# Designing a nanobody against an anti-sigma factor antagonist

The target is an anti-sigma factor antagonist from Methylococcales.

Target sequence: MGNAYESKRKQKETKMKFDERQEQKTIVIRPLEKRLDSYVAEELKVHMKNIVRNGHLHIVLDLSDVEFVDSSGLGAIIATLTALRPQGRLMVCGVSDNVLALFRLTRMDRLIPVMGDTDEALRAMSSE

Starting nanobody, numbered sequentially along its chain: EVQLVESGGGLVQAGGSLRLSCVASGITLGDYLMAWYRQPPGNERDWVATIFNGFTDYADSVKGRFTVSRDNAKNTLYLQMNSLEPEDTATYYCWDLEHDIWGQGTLVTVSS

Folding the sequences together gives this model.
């Protein structure tokens, strides 16, 4: 009874969890991970690309749970940006001091608007 | 003045290969984000490939056939296109995301 059911549930388990909500034209995606690194970067990339393929052109990536990003995690964020452009827009928000320093060092803050929180990002999306 | 100039396009038979170049002037290409896009006739620009530092990524339709690379000494971005299909017919553009500039494009026509 429980063993077959539990095995079936384990086969469907994903590594990453997300909090997602739609606000008019904008979808807000919040990874529930402390680290965006090589262990999760491919799953993040696939998830975000599916959102773009499903027709979402305005995306806010809420990094408020994220404390660390390495080059693989950064690559997944970049992949999202390039999949959206030139038609769509990506903004990030909730960026920790450590992650913001990485964004400035790599000049990502010049490519992707960095907002304080989701309310600020959503206002910026609507004023377009 | 800052410019990106694509070259290497042309007419090629299905199954053939081409190598596109994108030469930058007025800026130095470092390990910054660059990408290739293409615009098929009568359609919008579609993303093809991205390179950032050592990271590369490709659209599903070109994976395994196209390879993006760069040569910083020559200030040049490349797109190697193998096993070309008629659906690859498009004007190909390089994009420097840091400066938000595009090249003028190079036409690739793949005959069946």
């Amino acid at each position: 009874m429980g063993n077959a059911y539990e095995s079936k549930r384990k086969q469907k388990e994903t590594k990453m969890k997300f909090d997602e909500r739609q606000e008019q034209k904008t979808i807000v995606i919040r990874p529930l991970e402390k680290r965006l690194d090589s262990y999760v970067a491919e799953e993040l990339k696939v998830h975000m690309k599916n959102i773009v393929r499903n027709g979402h052109l305005h995306i806010v990536l809420d990094l408020s749970d994220v404390e660390f990003v390495d080059s693989s995690g950064l690559g997944a964020i970049i992949a999202t940006l390039t999949a959206l452009r030139p038609q769509g827009r990506l903004m990030v928000c909730g960026v920790s001091d450590n992650v913001l320093a990485l964004f400035r060092l790599t000049r990502m803050d010049r490519l992707i608007p960095v907002m304080g929180d989701t309310d600020e990002a959503l206002r910026a999306m609507s004023s377009e | 003045e800052v410019q990106l100039v694509e070259s290497g396009g042309g007419l090629v038979q299905a199954g053939g290969s081409l190598r596109l170049s994108c030469v930058a002037s007025g800026i130095t290409l470092g390990d910054y984000l660059m990408a290739w896009y293409r615009q098929p006739p009568g359609n919008e620009r579609d993303w093809v490939a991205t390179i950032f530092n050592g990271f590369t990524d490709y659209a599903d339709s070109v994976k395994g056939r196209f390879t993006v690379s760069r040569d910083n000494a020559k200030n040049t971005l490349y797109l190697q296109m193998n096993s070309l299909e008629p659906e690859d017919t498009a004007t190909y553009y390089c994009w420097d995301l840091e400066h938000d500039i595009w090249g003028q494009g190079t036409l690739v026509t793949v005959s069946s």

Every structure and outcome here comes from computer prediction, not measurement.

## Round 1

Problem: Is serine in place of the binder's Phe52, in CDR2, beneficial for engaging the target?

Solution: No, it is predicted to be detrimental. An aromatic ring is lost, but neither version docks reliably, so contacts cannot explain the result. The starting nanobody remains the working design.

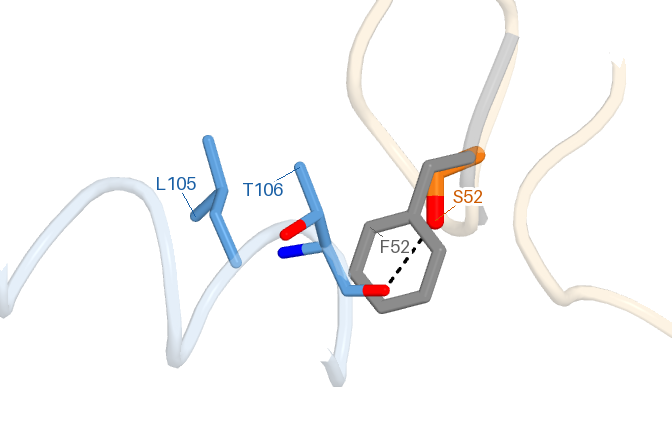
Serine in place of Phe52 near target Leu105 and Thr106, with the old binder overlaid on the new pose (old side chain gray, new orange, target blue). Only one of the repeated predictions is pictured each time, with dashes for its possible hydrogen bonds; some don't hold up in repeat predictions, and the text doesn't count them.

## Round 2

Problem: Characterise the outcome of leucine in place of Asn53, in CDR2.

Solution: Predicted binding improves, and the mutation is kept. The nanobody now adopts a credible pose, with Leu53 grazing target Thr106. A nonpolar side chain may suit this spot better than an amide.

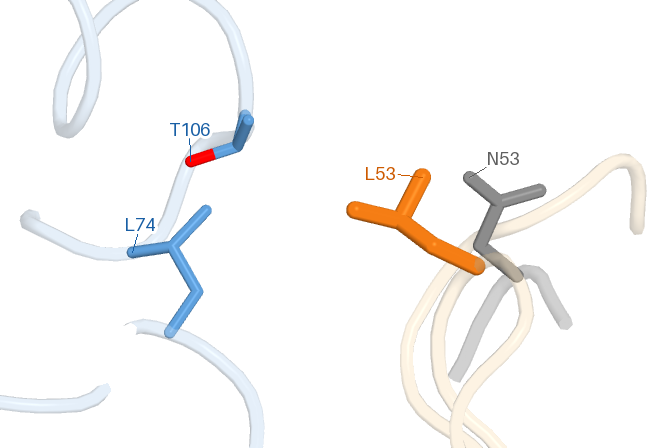
Leucine in place of Asn53, with target Leu74 and Thr106.

## Round 3

Problem: Do lysine in place of Leu33 (CDR1), serine in place of Asp57 (CDR2) and valine in place of Leu97 (CDR3) improve complementarity?

Solution: No, predicted binding worsens greatly, and docking becomes uncertain. In the working design, which stands, Leu33 rests against target Ile78 and Leu111, Asp57 forms salt bridges with target Lys45 and Lys49, and Leu97 makes only glancing contacts. Burying a charge or losing the bridges could be responsible.

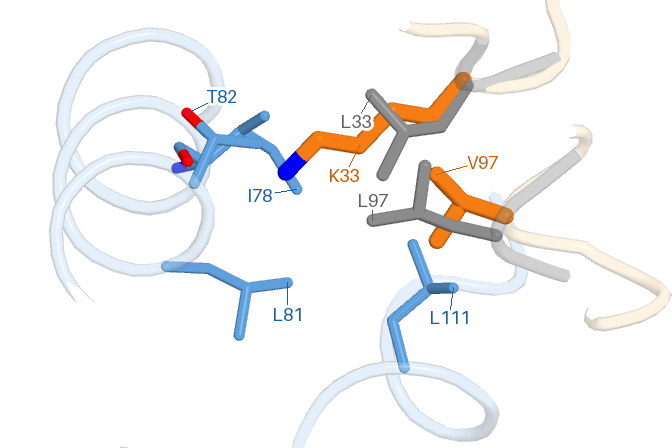
Lysine in place of Leu33 and valine in place of Leu97, overlaid on the earlier pose with target Ile78, Leu81, Thr82 and Leu111.

## Round 4

Problem: How does binding shift, if at all, with isoleucine in place of Phe55 (CDR2) and aspartate in place of Trp95 (CDR3)?

Solution: It shifts upward in the prediction, and both are kept. Trp95 lay against target Arg85, whereas Asp95 forms a salt bridge with it. Ile55 trades the ring's contacts with target Gly75 and Ala79 for a light touch on Ser71. Binder Leu97 settles against target Leu81 and Arg85, though polar links to target Thr82 and Arg53 disappear. Charge pairing plausibly helps, but neither mutation is tested alone.

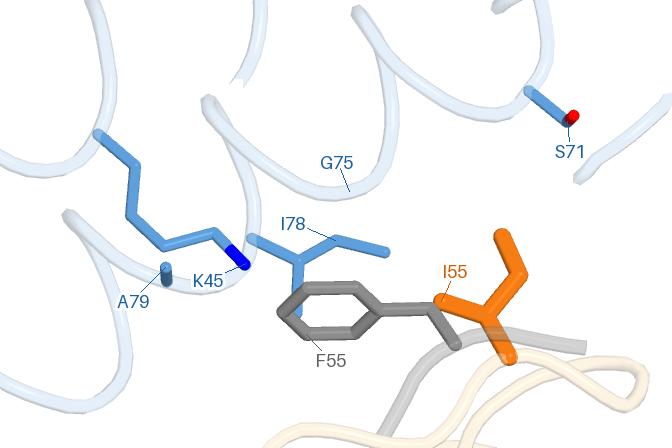
Isoleucine in place of Phe55, with target Ser71, Gly75, Ile78 and Ala79.

## Round 5

Problem: Sort this variant as stronger, weaker or unchanged: histidine in place of Tyr32 (CDR1), tyrosine in place of Leu97 and isoleucine in place of Asp100 (CDR3).

Solution: A stronger predicted binder, so all three carry forward. Tyr97 keeps the packing against target Leu81 and Arg85 and adds a backbone hydrogen bond to the latter. That may offset losses: position 32 leaves target Arg107 and Leu111 to skim Arg110, and position 100 gives up its salt bridge with target Arg85.

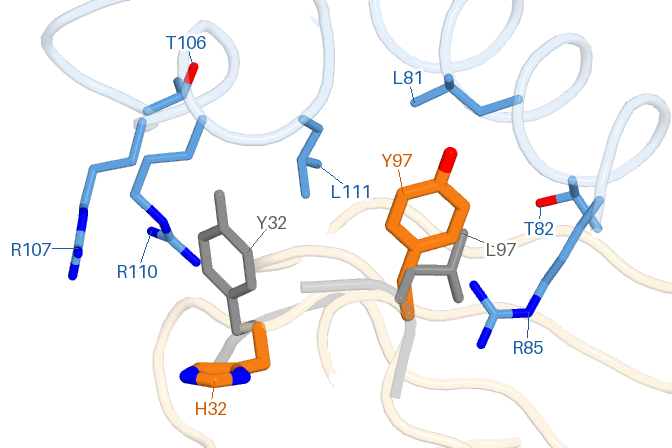
Tyrosine in place of Leu97 and histidine in place of Tyr32, with target Leu81, Arg85, Arg107, Arg110 and Leu111.

## Round 6

Problem: Can tryptophan in place of Asp95 with leucine in place of Tyr97 be regarded as beneficial?

Solution: No, the pair is predicted to be highly detrimental and is dropped. No reliable pose remains, perhaps because the salt bridge and hydrogen bond to target Arg85 anchored CDR3.

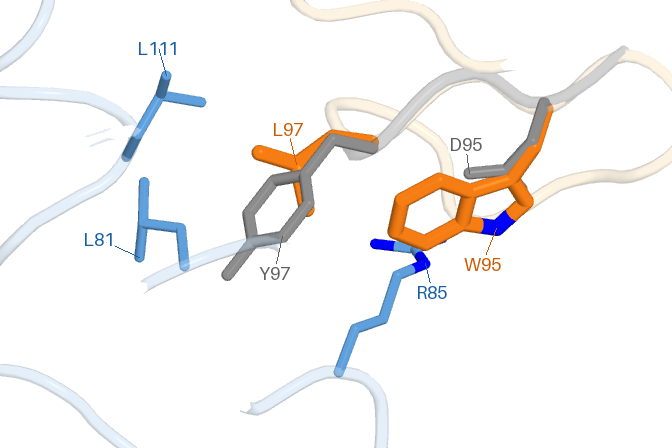
Tryptophan in place of Asp95 and leucine in place of Tyr97, overlaid on the earlier pose with target Leu81, Arg85 and Leu111.

## Round 7

Problem: Characterise the outcome of leucine in place of Asp96 and isoleucine in place of Tyr97, both in CDR3.

Solution: Predicted binding is severely impaired, and neither is kept. Position 96 loses its faint contact with target Arg85. Ile97 still meets that arginine but lacks tyrosine's hydrogen bond and its packing against target Leu81. New contacts elsewhere with target Thr82 and Arg107 apparently cannot compensate.

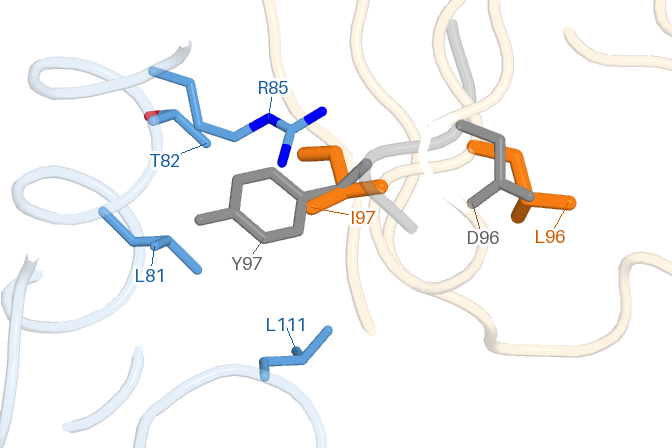
Leucine in place of Asp96 and isoleucine in place of Tyr97, with target Leu81, Thr82 and Arg85.

## Round 8

Problem: Do valine in place of Leu29 (CDR1) and isoleucine in place of Thr56 (CDR2) improve the interface?

Solution: Yes, predicted binding improves, and both join the working design. Neither position steadily touches the target before or after, so contacts do not explain the gain.

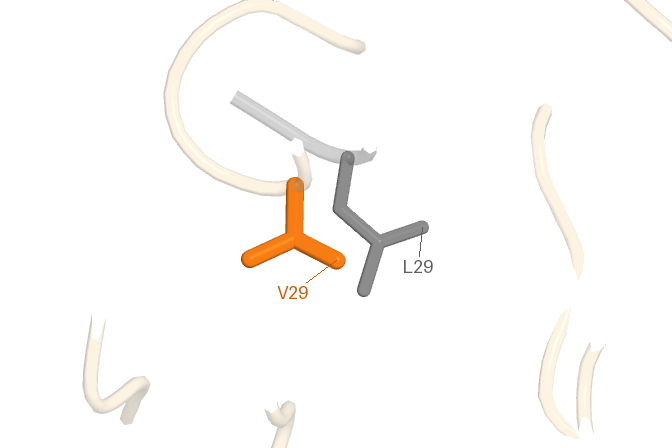
Valine in place of Leu29, with no target residue close enough to draw.

## Round 9

Problem: How does binding shift, if at all, with asparagine in place of Thr28 (CDR1) and valine in place of Gly54 (CDR2)?

Solution: Predicted binding hardly shifts, and neither is kept. Position 28 stays off the interface. Val54 newly brushes target Ser71 and binder Ile55 gains contact with target Gly75, seemingly to little effect.

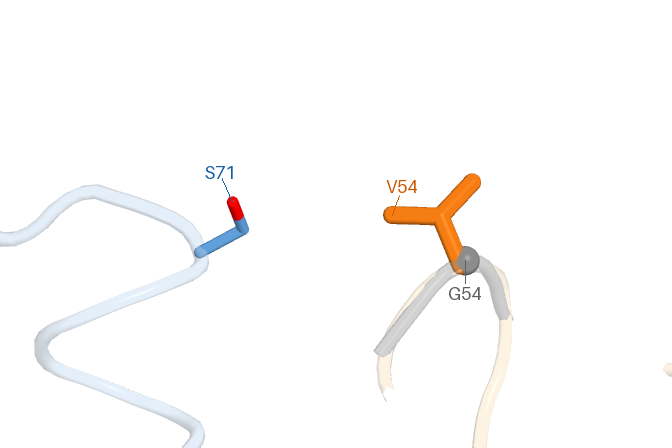
Valine in place of Gly54, with target Ser71.

## Round 10

Problem: Sort arginine in place of both Leu33 and Ile55 as stronger, weaker or unchanged.

Solution: A much weaker predicted binder, which has no dependable pose and is discarded. The original residues together covered target Ser71, Leu74, Ile78 and Leu111, a largely nonpolar surface that probably accommodates long, charged side chains poorly.

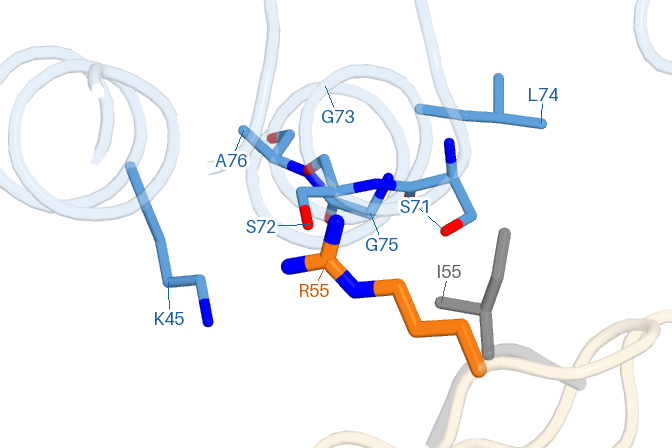
Arginine in place of Ile55, overlaid on the earlier pose with target Lys45, Ser71, Leu74 and Gly75.

## Round 11

Problem: Is leucine in place of Ile55 beneficial?

Solution: No, it is predicted to be detrimental, so Ile55 stays. Leucine still meets target Ser71 and Leu74 but no longer packs against Ile78. Since the two side chains are isomers, branching seems to matter here.

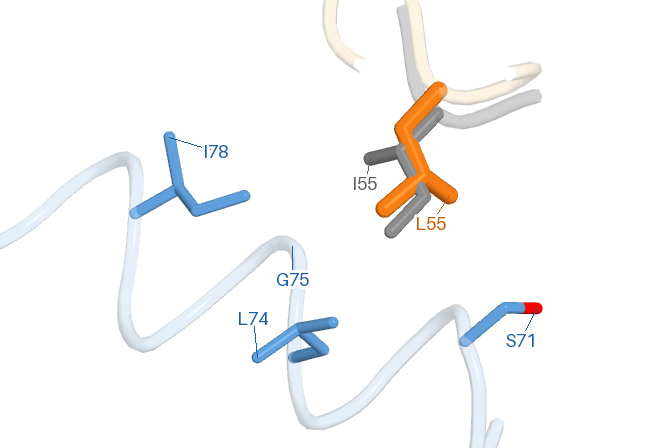
Leucine in place of Ile55, with target Ser71, Leu74, Gly75 and Ile78.

## Round 12

Problem: Characterise the outcome of leucine in place of Met34, in CDR1.

Solution: Predicted binding is essentially unchanged, and Met34 stays. Neither side chain makes lasting contact with the target, which may be why.

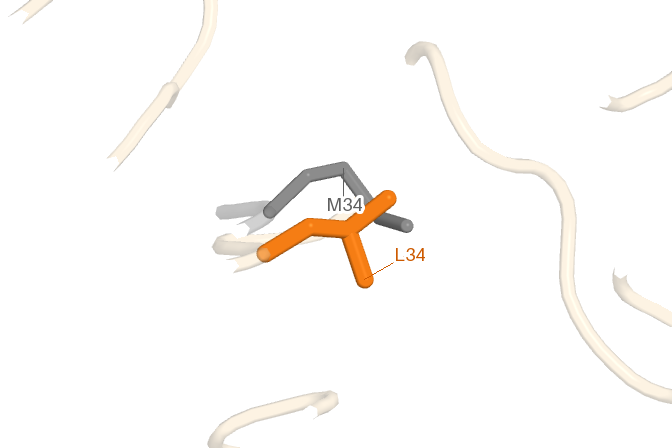
Leucine in place of Met34, with no target residue close enough to draw.

## Round 13

Problem: Do asparagine in place of both Thr50 (CDR2) and Ile55, and glutamate in place of Ile100, improve complementarity?

Solution: No, predicted binding worsens, and the working design stands. Asn50 turns a light contact with target Thr82 into a hydrogen bond, and Asn55 bonds to the backbone of target Ser71. Glu100, like isoleucine, only grazes target Arg85. Lost packing may outweigh the new bonds: position 55 releases target Leu74 and Ile78, and binder Tyr97 releases target Leu111.

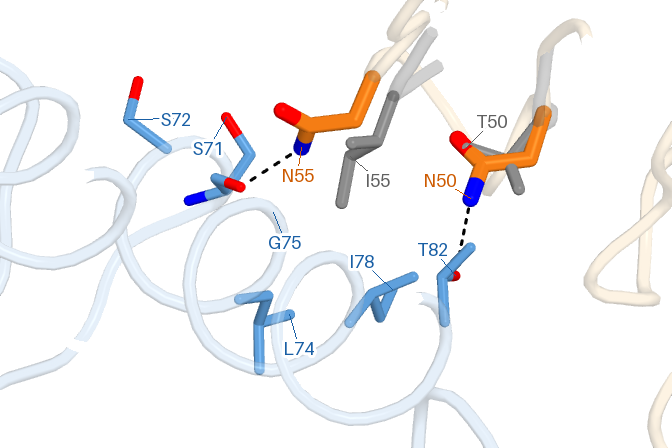
Asparagine in place of Ile55 and Thr50, with target Ser71, Leu74, Ile78 and Thr82.

## Round 14

Problem: How does binding shift, if at all, with leucine in place of Ile55 and aspartate in place of Ile100?

Solution: It shifts sharply downward in the prediction, and both are dropped. Leu55 again misses target Ile78. Asp100 gains a salt bridge with target Arg85, but binder Phe52 moves from target Thr106 to Leu111, and binder Tyr97 loses a hydrogen bond to target Thr82. Comparison with round 11 suggests that aspartate adds harm despite its bridge.

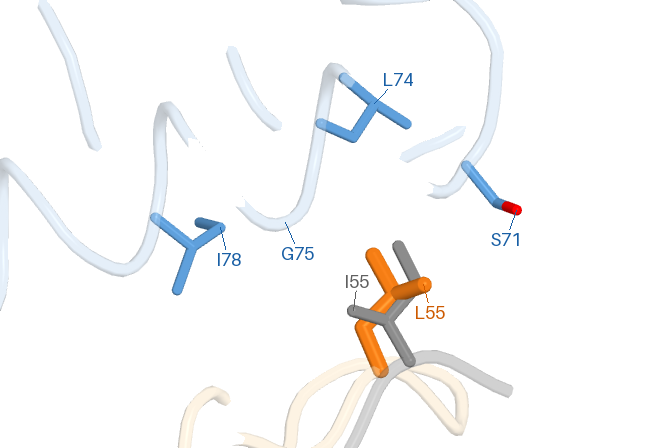
Leucine in place of Ile55, with target Ser71, Leu74, Gly75 and Ile78.

## Round 15

Problem: Sort leucine in place of Tyr97 with aspartate in place of Ile100 as stronger, weaker or unchanged.

Solution: A much weaker predicted binder, so neither is kept. In the working design, Tyr97 spans target Leu81, Thr82, Arg85 and Leu111 and hydrogen-bonds to Thr82. Leucine reaches only target Leu81 and Arg85, while Asp100 makes no lasting contact. The smaller footprint probably contributes.

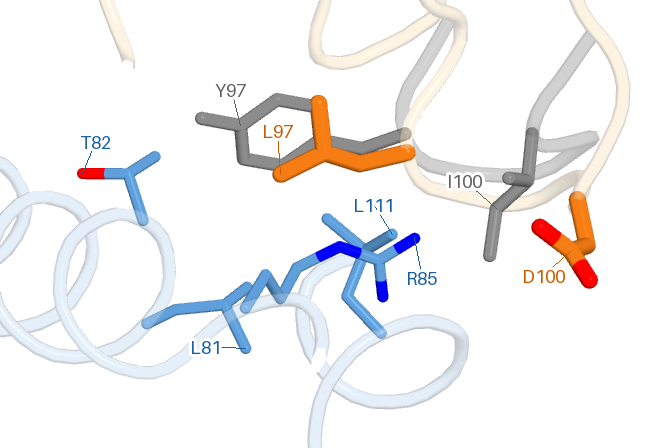
Leucine in place of Tyr97 and aspartate in place of Ile100, with target Leu81, Thr82, Arg85 and Leu111.

## Round 16

Problem: Are isoleucine in place of Leu33, tyrosine in place of Phe52 and arginine in place of Tyr97 beneficial together?

Solution: No, they are predicted to be highly detrimental and are discarded. All three original residues provide packing, Phe52 against target Ile78, Thr106 and Met108. Added polarity or altered shape may spoil that fit, but the variant has no trustworthy pose to inspect.

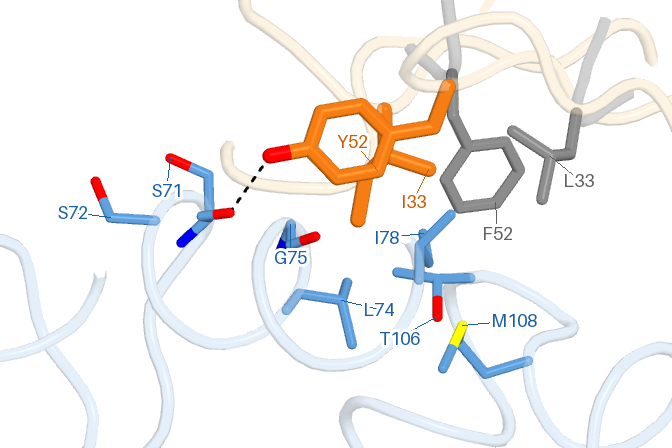
Tyrosine in place of Phe52 and isoleucine in place of Leu33, with target Leu74, Ile78, Thr106 and Met108.

## Round 17

Problem: Characterise the outcome of arginine in place of Leu33, aspartate in place of Leu53 and phenylalanine in place of Tyr97.

Solution: Predicted binding is severely impaired, docking is uncertain, and none is kept. Charges replace leucines that lay against target Ile78, Leu111 and Thr106, while position 97 loses its hydroxyl. Any of these could contribute.

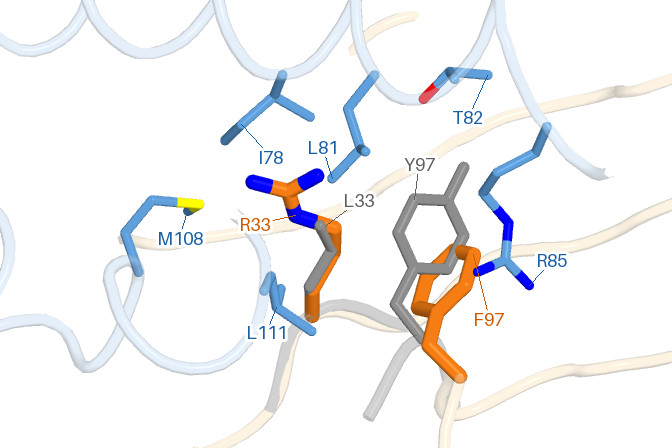
Phenylalanine in place of Tyr97 and arginine in place of Leu33, overlaid on the earlier pose with target Ile78, Thr82, Arg85 and Leu111.

## Round 18

Problem: With Val29 and Ile56 now in the binder, do tryptophan in place of Asp95 and leucine in place of Tyr97 improve complementarity?

Solution: No, predicted binding worsens greatly, as in round 6, and the pair is dropped. Again no settled pose emerges, suggesting reliance on Asp95's salt bridge with target Arg85, Tyr97's broad contacts, or both.

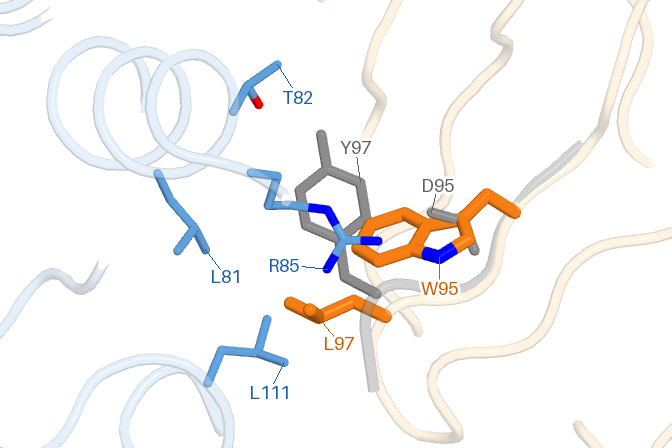
Tryptophan in place of Asp95 and leucine in place of Tyr97, overlaid on the earlier pose with target Leu81, Thr82, Arg85 and Leu111.

## What this target wants

The best design comes from round 8 and is predicted to bind far better than the start. It carries Val29, His32, Leu53, Ile55, Ile56, Asp95, Tyr97 and Ile100.

Final sequence: EVQLVESGGGLVQAGGSLRLSCVASGITVGDHLMAWYRQPPGNERDWVATIFLGIIDYADSVKGRFTVSRDNAKNTLYLQMNSLEPEDTATYYCDDYEHIIWGQGTLVTVSS

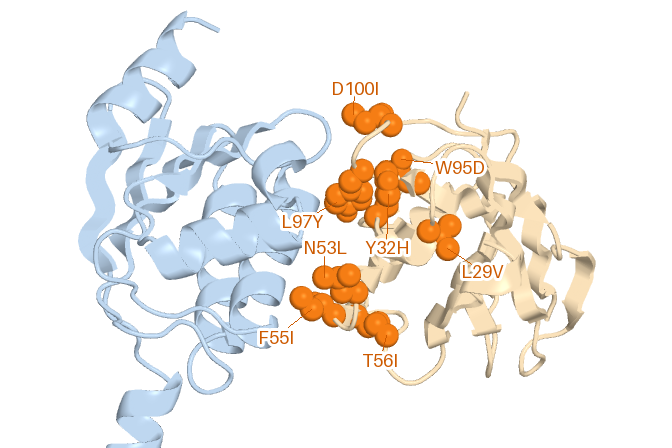
The final complex, target pale blue and binder pale orange, with side chains that differ from the start as orange spheres.

The predictions favor nonpolar side chains over the target's helical surface. Binder Leu33, Phe52 and Ile55 converge on target Ile78, binder Leu53 meets target Thr106, and framework Trp47 rests on target Thr82. Tyrosine at binder position 97 combines broad packing with a hydrogen bond. Acidic residues complete the interface, with binder Asp57, Asp95 and Glu98 pairing with target Lys45, Arg85 and Arg110, respectively.

The predictions disfavor serine at binder position 52 and leucine at 55. On the less direct evidence of combined mutations, they also disfavor charges at 33, 53 or 55, acids at 100, and replacing Tyr97. Extra hydrogen bonds or salt bridges need not make up for lost packing.